# Engineering a nanobody against a Corynebacterium DUF4259 protein

The target was a DUF4259 domain-containing protein from Corynebacterium, possibly a single domain of it: MSGWEAEVFEVESNIDLLDELADLDSESIVEEVSDLVRIAAEQGAQAEEQDNAQLAATLLAIWAGAPFSDRELAQDYPFILGLRGRGEEDIREIAAGLLEQVESDEDLDAYIEALS

The starting binder was a nanobody (VHH): QVQLQESGGGTVQPGGSLKLSCSAAPERFSSIRSAGWFRQAPGQEREFVAGIRWLAGSTYYADSVKGRFTISRDNAMNAVYLQMNSVKAEDTAVYYCAAGKRLVLVGALELYDYWGQGTQVTVSS

The predicted pose of the binder on its target:
């Protein structure tokens, strides 16, 4: 498990977002995750919004091929791994930009490279 | 369709408190993904104040009101509230209740599908 995986997926506001997404069908999950990234890039985000945008960008990275190792979360939220291949190229570029701006001690290269 | 109705507006002194309420009909808030409060002062653009994701209960606040205002929901009463504490002259505005079927982040007016008619809050010095 990467340090970034633990950092982003264990934030309370992000667990709340995962619960919201779990109620949606696959197409709606992709749409909501994509819009979270797009809106954050266009309008900025602070506090819980920034946490949610970082989770959304990380999900897009995982769907683009980045690793994810938390078996319990993958069982609780099957869409984390189940939507691999999803995500439009323009949204992936925006997600990479958001992750490049993250101030963390953790290495995000695998996620940013998957989005590229 | 959803029709939103605000109540609780009025005149309040600086430093005082006021509670706004918003009810929905015929559709309940529980069939809506998000609800929020926006405000508009004369000559200004409508701005985000606070939002809540209905199912998870996650709340979001504009920086200008954080720590002073609290958004909450009550599923039994089919309502969303805005508790305004430590009000300032800058809080004078028409306050609008909004609701949407999308998971909405701060400031995304176009993602809210339903709007109330607004209720005036005046902070008089």
């Amino acid at each position: 498990m990467s340090g970034w995986e633990a950092e982003v997926f264990e934030v309370e506001s992000n667990i709340d977002l995962l619960d919201e997404l779990a109620d949606l069908d696959s197409e709606s999950i992709v749409e909501e995750v994509s819009d979270l990234v797009r809106i954050a890039a266009e309008q900025g985000a602070q506090a819980e919004e920034q946490d949610n945008a970082q989770l959304a960008a990380t999900l897009l990275a995982i769907w683009a091929g980045a690793p994810f190792s938390d078996r319990e979360l993958a069982q609780d939220y099957p869409f984390i791994l189940g939507l691999r291949g999803r995500g439009e190229e323009d949204i992936r570029e925006i997600a990479a930009g958001l992750l490049e701006q993250v101030e963390s001690d953790e290495d995000l290269d695998a996620y940013i490279e998957a989005l590229s | 369709q959803v029709q939103l109705q605000e109540s609780g507006g009025g005149t309040v002194q600086p430093g005082g408190s006021l509670k706004l309420s918003c009810s929905a009909a015929p559709e309940r808030f529980s069939s809506i993904r998000s609800a929020g409060w926006f405000r508009q002062a004369p000559g200004q653009e409508r701005e985000f104040v606070a939002g809540i994701r209905w199912l998870a209960g996650s709340t979001y606040y504009a920086d200008s009101v954080k720590g002073r205002f609290t958004i909450s929901r009550d599923n039994a009463m089919n309502a969303v509230y805005l508790q305004m504490n430590s009000v300032k002259a800058e809080d004078t505005a028409v306050y609008y209740c909004a609701a949407g079927k999308r998971l909405v982040l701060v400031g995304a007016l176009e993602l809210y599908d339903y709007w109330g008619q607004g209720t005036q809050v005046t902070v008089s010095s």

The site was a largely helical, strongly acidic surface. The binder's CDR2 loop lay against target residues D16, E20, D23, E48, E49 and N52, while CDR3 reached target E20, E31, E32, D35, I39 and E49. Residues are numbered sequentially along each chain, not by an antibody scheme.

All structures and binding outcomes described here were computed, and none came from an assay. Each candidate was made from the best design so far, called the template, and compared with it.

## The CDR3 arginine and the CDR2 face

The first candidate combined R102N and V106Y, and predicted affinity decreased. In the template, binder R102 formed salt bridges with target E31, E32 and D35, while binder V106 rested against target E49 and hydrogen-bonded to it through the backbone. The candidate could not be placed reliably on the target. Removing a positive charge from an acidic cluster was a plausible cost, but it could not be separated from the effect of the bulky tyrosine.

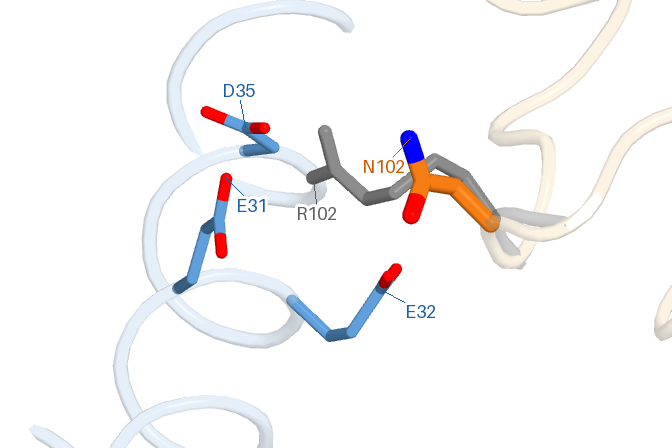
R102N laid onto the template's pose near target E31, E32 and D35, with the old side chain gray, the new one orange and target residues blue. In every panel, a dashed line is a polar contact in that particular model; the description keeps to bonds found in a majority of the models.

Pairing W54L with R102L also reduced predicted binding. Binder W54 had only grazed target E20, whereas leucine at 102 could make none of the arginine's salt bridges. Again no dependable pose emerged. The lost charge was the common suspect, although the tryptophan might have helped to shape CDR2.

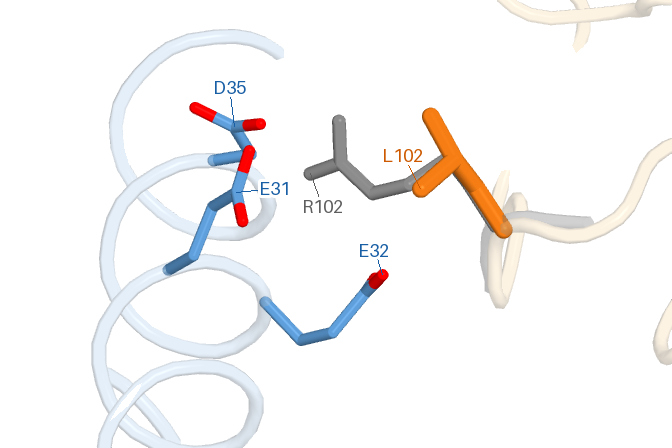
R102L superimposed on the template's pose, beside target E31, E32 and D35.

The single change Y60F was predicted to improve binding. Binder Y60 had packed against target E48 and E49 and hydrogen-bonded to target N52. Phenylalanine kept the packing without the bond, and binder R33 gained a contact with target L24. A partly buried hydroxyl must repay the cost of leaving water, and this one may not have done so. Y60F was carried forward.

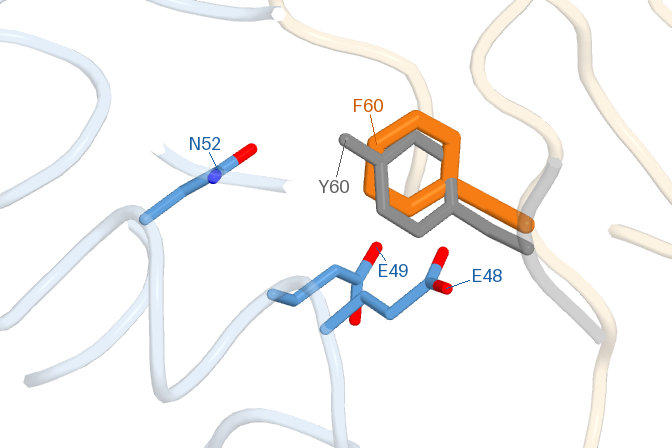
Y60F with target E48, E49 and N52.

With A56V, predicted affinity increased again. The alanine had touched target D16 and E20, with a backbone hydrogen bond to E20. Valine preserved these contacts and extended to target D19, suggesting that its extra methyl groups filled spare room along the helix. In CDR3, the backbones of binder L105 and V106 picked up hydrogen bonds to target E49, and V106 met target Q46. This candidate became the template.

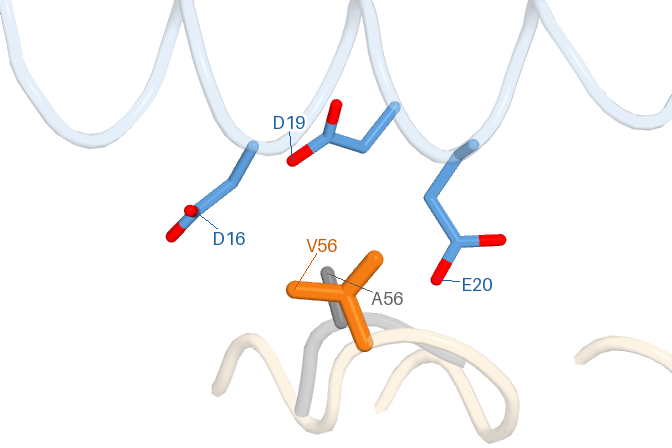
A56V beside target D16, D19 and E20.

## CDR3 and the helix bearing target E32

The candidate carrying R53S and L103I was expected to be a much weaker binder. Binder R53 had lain against target E20 and hydrogen-bonded to target N52. Binder L103 had sat between target E20 and E32, its backbone bonded to the latter. No reliable complex was obtained. Serine removed both reach and charge, while isoleucine only moved a branch, so R53S was the likelier cause on chemical grounds.

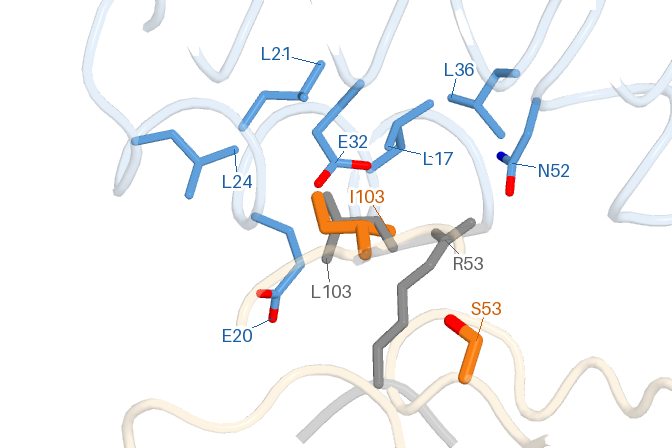
L103I and R53S among target L17, E20, L21, L24, E32, L36 and N52.

L103Y alone greatly reduced predicted binding. The leucine's contacts with target E20 and E32 gave way to a model with no trustworthy placement. Position 103 faced a part of the target lined with leucines, and a long ring with a polar tip was probably too large for the space.

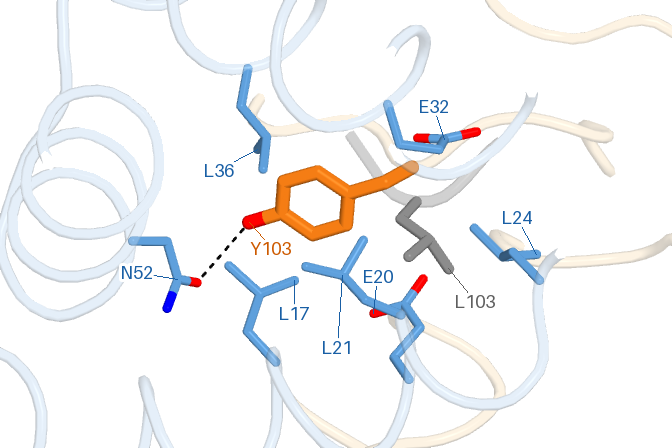
L103Y among target L17, E20, L21, L24, E32, L36 and N52.

The next candidate, R102K, was inferior by the score. Lysine retained the salt bridges to target E31, E32 and D35 but no longer packed against E31. Elsewhere, the hydrogen bonds from binder S58 to target D16 and from binder L105 to target E49 disappeared, as did the contact of binder V106 with target Q46. Charge alone was apparently insufficient in this template, perhaps because arginine's broad guanidinium group also helped to seat the loop.

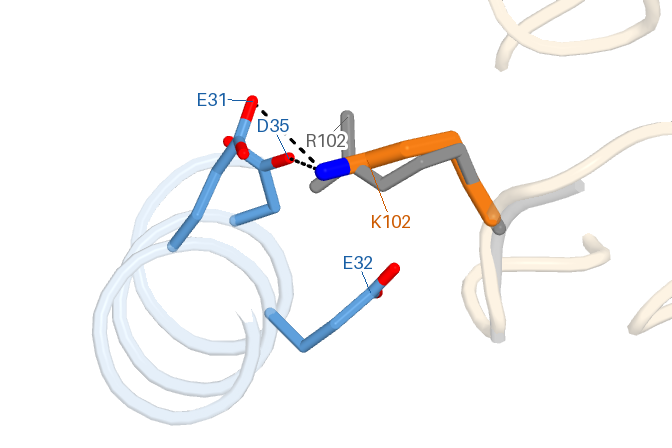
R102K facing target E31, E32 and D35.

L105Y was predicted to impair binding. The leucine had engaged the target only through a backbone hydrogen bond to E49, whereas tyrosine packed against target L36, I39, A40 and E49. However, that backbone bond was lost, binder V104 came away from target D35 and I39, and binder V106 left target Q46. The ring seemed to win its contacts by displacing its neighbours.

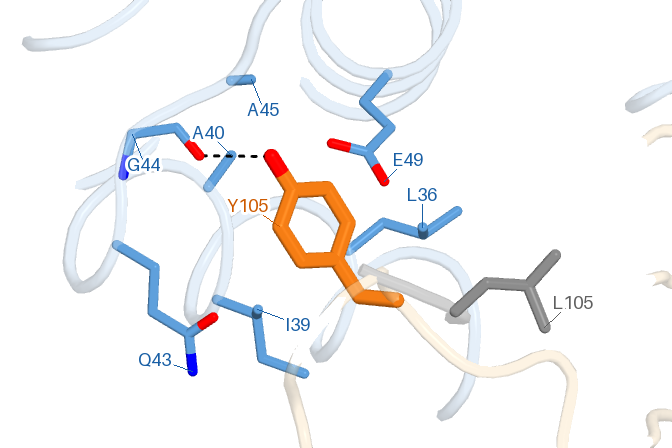
L105Y with target L36, I39, A40, Q43, G44, A45 and E49.

V104G gave a candidate expected to be a stronger binder. The valine had packed against target D35, L36 and I39, while glycine only brushed target L36 and E49. The gains appeared in the binder's framework: F48 met target Q46, K66 met target E48, and the Y61 backbone hydrogen-bonded to that same glutamate. In exchange, binder R33, L105 and V106 gave up their respective links to target L24, E49 and Q46. A smaller, more flexible residue may have let the whole nanobody settle differently. V104G joined Y60F and A56V in the template.

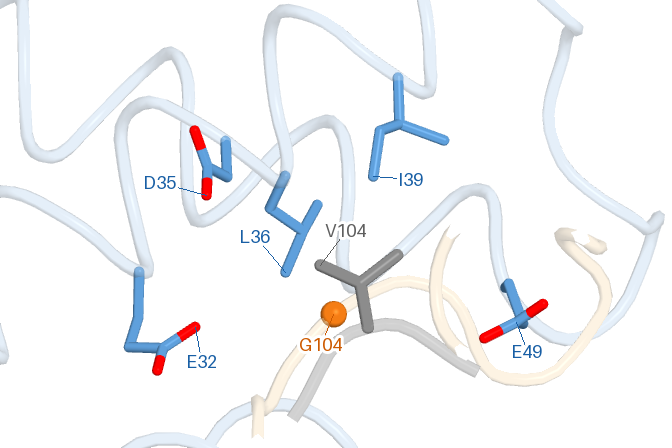
V104G near target E32, D35, L36, I39 and E49.

## The loops along the acidic patches

Predicted affinity decreased sharply with V56R. Arginine kept the backbone hydrogen bond to target E20 and the packing against target D19 and E20, but lost the valine's contact with target D16. Despite the surrounding carboxylates, it formed no salt bridge. Taken with the alanine, this suggested that position 56 rewarded a compact, close fit more than a complementary charge.

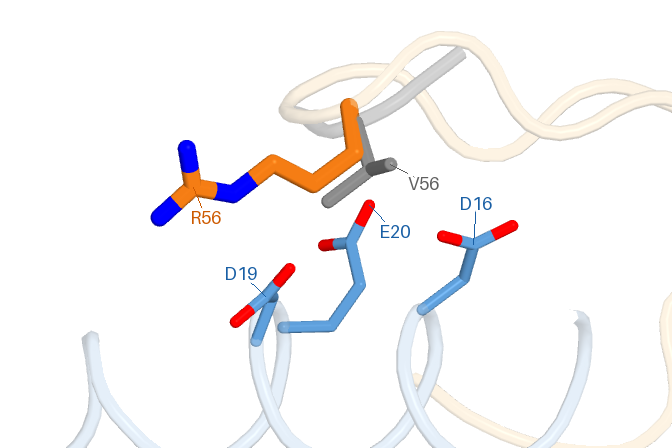
V56R beside target D16, D19 and E20.

In CDR1, R33Y was predicted to impair binding severely. A salt bridge to target D23 was exchanged for packing against target L24. Other loops suffered too: binder L55 lost its backbone bond to target E20, binder V56 its contact with target D19, and binder R102 its salt bridge to target E32. The pairing with D23 may therefore have held this side of the interface in register.

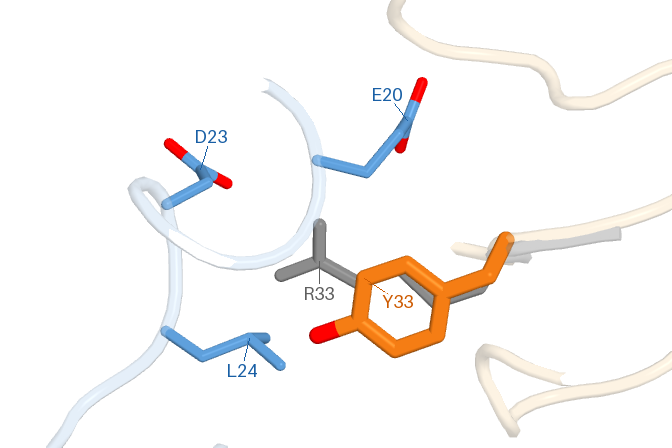
R33Y with target E20, D23 and L24.

Combining F60Y with R102L produced a candidate far inferior by the score. In the template, binder F60 lay against target E48 and E49, and binder R102 paired with target E32 and D35. The candidate's pose was too uncertain to interpret. It restored a hydroxyl whose removal had helped and also took away a charge, so either change or both could have been responsible.

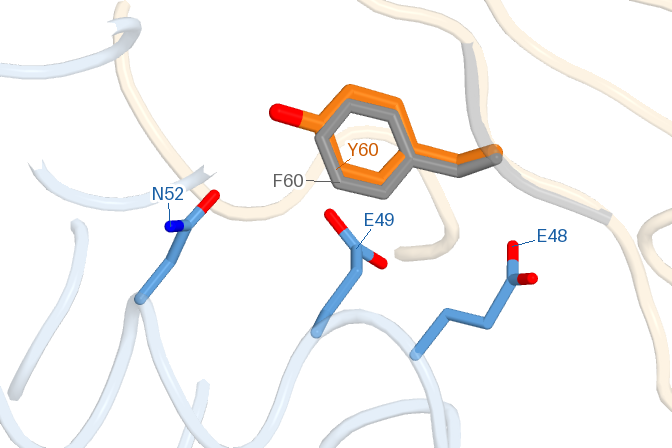
F60Y laid onto the template's pose near target E48, E49 and N52.

With L55Y, predicted binding was greatly reduced. Both residues packed against target E20 and D23 and made a backbone hydrogen bond to E20, so the contacts did not explain the result.

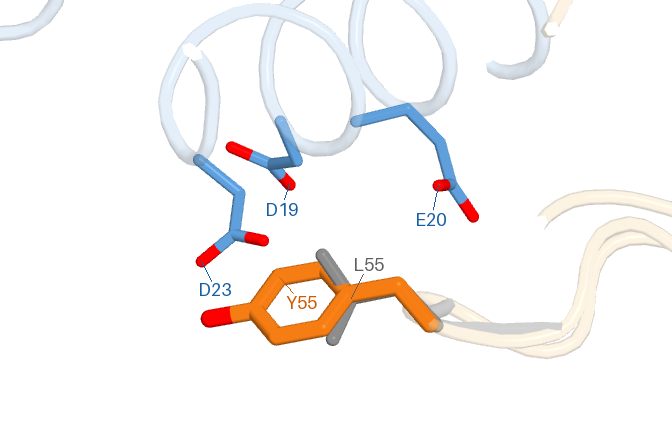
L55Y alongside target D19, E20 and D23.

## The nonpolar contacts and the CDR2 turn

L103I together with L111V increased predicted affinity. Isoleucine reproduced the leucine's packing against target E20, L21 and E32 and its backbone bond to E32. Binder L111 had made no lasting contact in this template, and valine only skimmed target I39. The backbone of binder G104 gained a hydrogen bond to target E32, while binder R102 lost its packing and salt bridge there.

Neither change was tested alone, so neither could take the credit, and both were carried forward. The result did show that isoleucine could be accommodated at 103, adding to the earlier suspicion of R53S, although the template had changed in between.

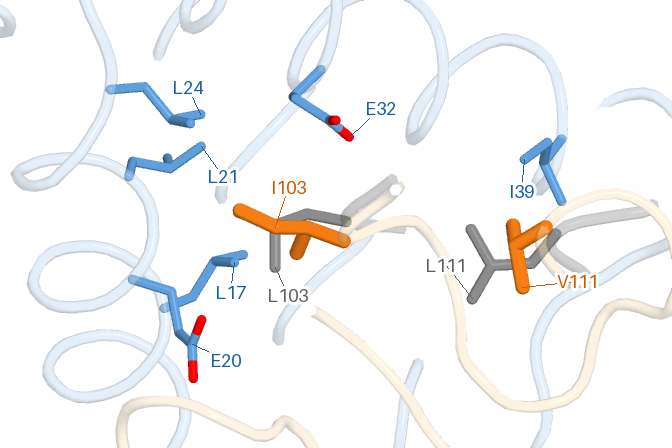
L103I and L111V with target L17, E20, L21, L24, E32 and I39.

The F60M candidate was expected to be a much weaker binder. Methionine touched target E48 and E49, as phenylalanine had. However, the hydrogen bond from binder S58 to target D16 became simple packing, and the bond from binder G104 to target E32 vanished, though binder E110 gained packing against target Q43. A rigid ring may have positioned the binder better than a flexible chain could.

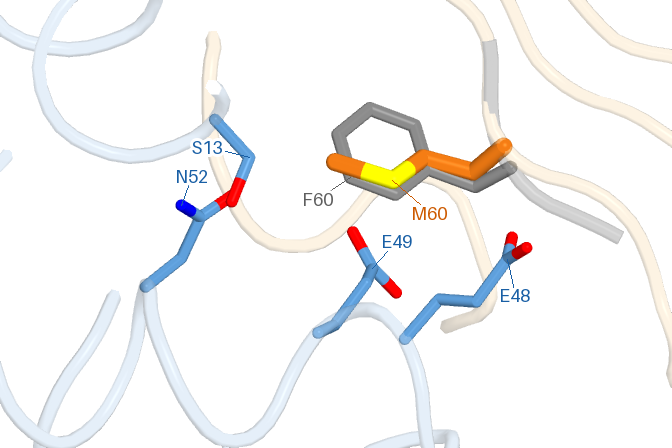
F60M near target S13, E48, E49 and N52.

L105Y was then tried on the current template, and predicted affinity decreased steeply. By this stage the leucine itself occupied the mostly nonpolar patch formed by target L36, I39, A40, A45 and E49. Tyrosine reached the same residues and added a hydrogen bond to the E49 backbone, and binder R102 regained contact with target E32. Yet binder R53 lost its salt bridge to target E49, and binder K66 its packing against target E48. In both templates, fitting the ring appeared to disturb other interactions.

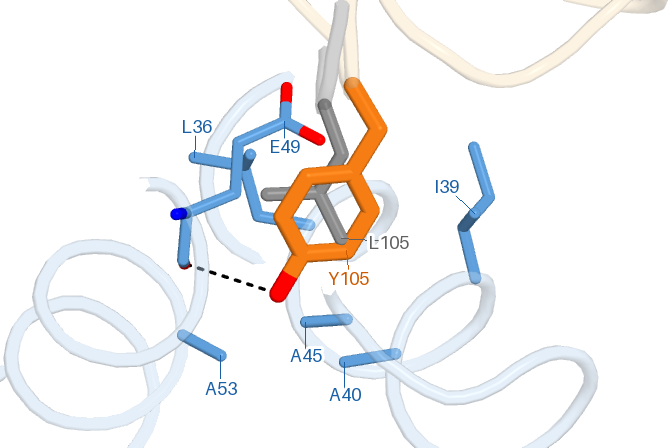
L105Y among target L36, I39, A40, A45, E49 and A53.

G57Y reduced predicted binding. The glycine had made only glancing contact with target E20, and tyrosine found no stable partner, while the adjacent binder S58 lost its hydrogen bond to target D16. Glycine permits backbone angles that other residues resist, and the CDR2 turn may have relied on that freedom.

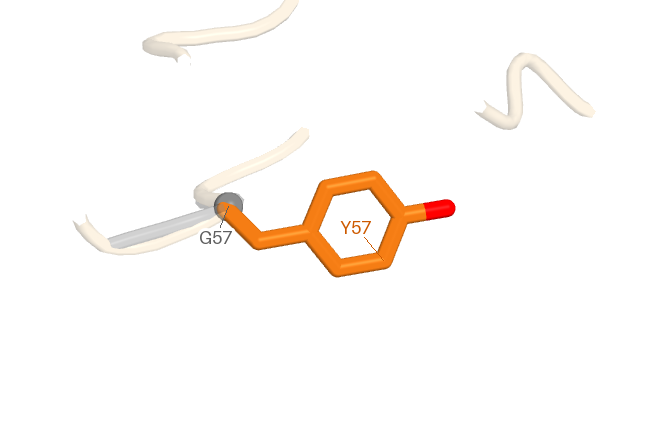
G57Y, with no target residue near enough to be drawn.

R53F combined with L105F was predicted to impair binding greatly. Binder R53 had touched target E20, formed a salt bridge with target E49 and hydrogen-bonded to target N52, while binder L105 had filled the patch around target L36 and I39. The candidate had no convincing pose. Phenylalanine could not supply the arginine's polar bonds and might have crowded position 105, but the two effects were not separable.

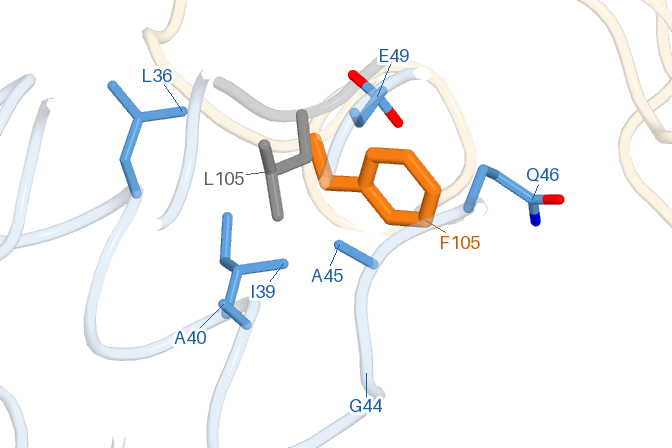
L105F superimposed on the template's pose among target L36, I39, A40, G44, A45, Q46 and E49.

## The whole interface

The best design carried A56V, Y60F, L103I, V104G and L111V. It was expected to be a much stronger binder than the starting nanobody, and its interface was modelled with confidence.

Its sequence was: QVQLQESGGGTVQPGGSLKLSCSAAPERFSSIRSAGWFRQAPGQEREFVAGIRWLVGSTFYADSVKGRFTISRDNAMNAVYLQMNSVKAEDTAVYYCAAGKRIGLVGALEVYDYWGQGTQVTVSS

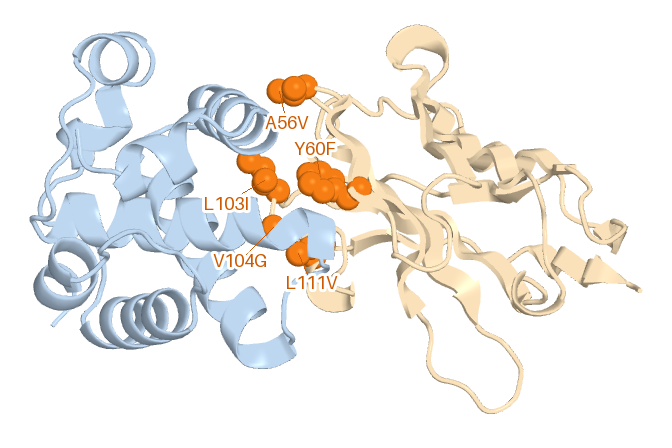
The final complex, with the target pale blue, the binder pale orange and side chains that differ from the start as orange spheres.

On this acidic target, the predictions favored positive charge where it had a definite partner: binder R33 with target D23, binder R53 with target E49 and N52, and binder K66 with target E48. Every candidate that replaced binder R102 fared worse, although only lysine was tested alone and R102 was not among the final contacts.

For packing, the predictions favored closely sized nonpolar side chains. In CDR2, these were L55 and V56 along the helix bearing target E20, and the F60 ring against target E48 and E49. In CDR3, they were a branched aliphatic residue at 103 beside target L21, and L105 on the patch around target L36 and I39. Glycine was preferred at binder positions 57 and 104. Backbone hydrogen bonds tied binder 55 and 56 to target E20, binder 103 and 104 to target E32, and binder 106 and 107 to target E49.

The changes to avoid, by these predictions, were tyrosine at binder positions 33, 55, 57, 60, 103 or 105, methionine at 60, arginine at 56, and probably any loss of R53. A larger side chain was favored only where it added contact while leaving the surrounding hydrogen bonds and salt bridges in place.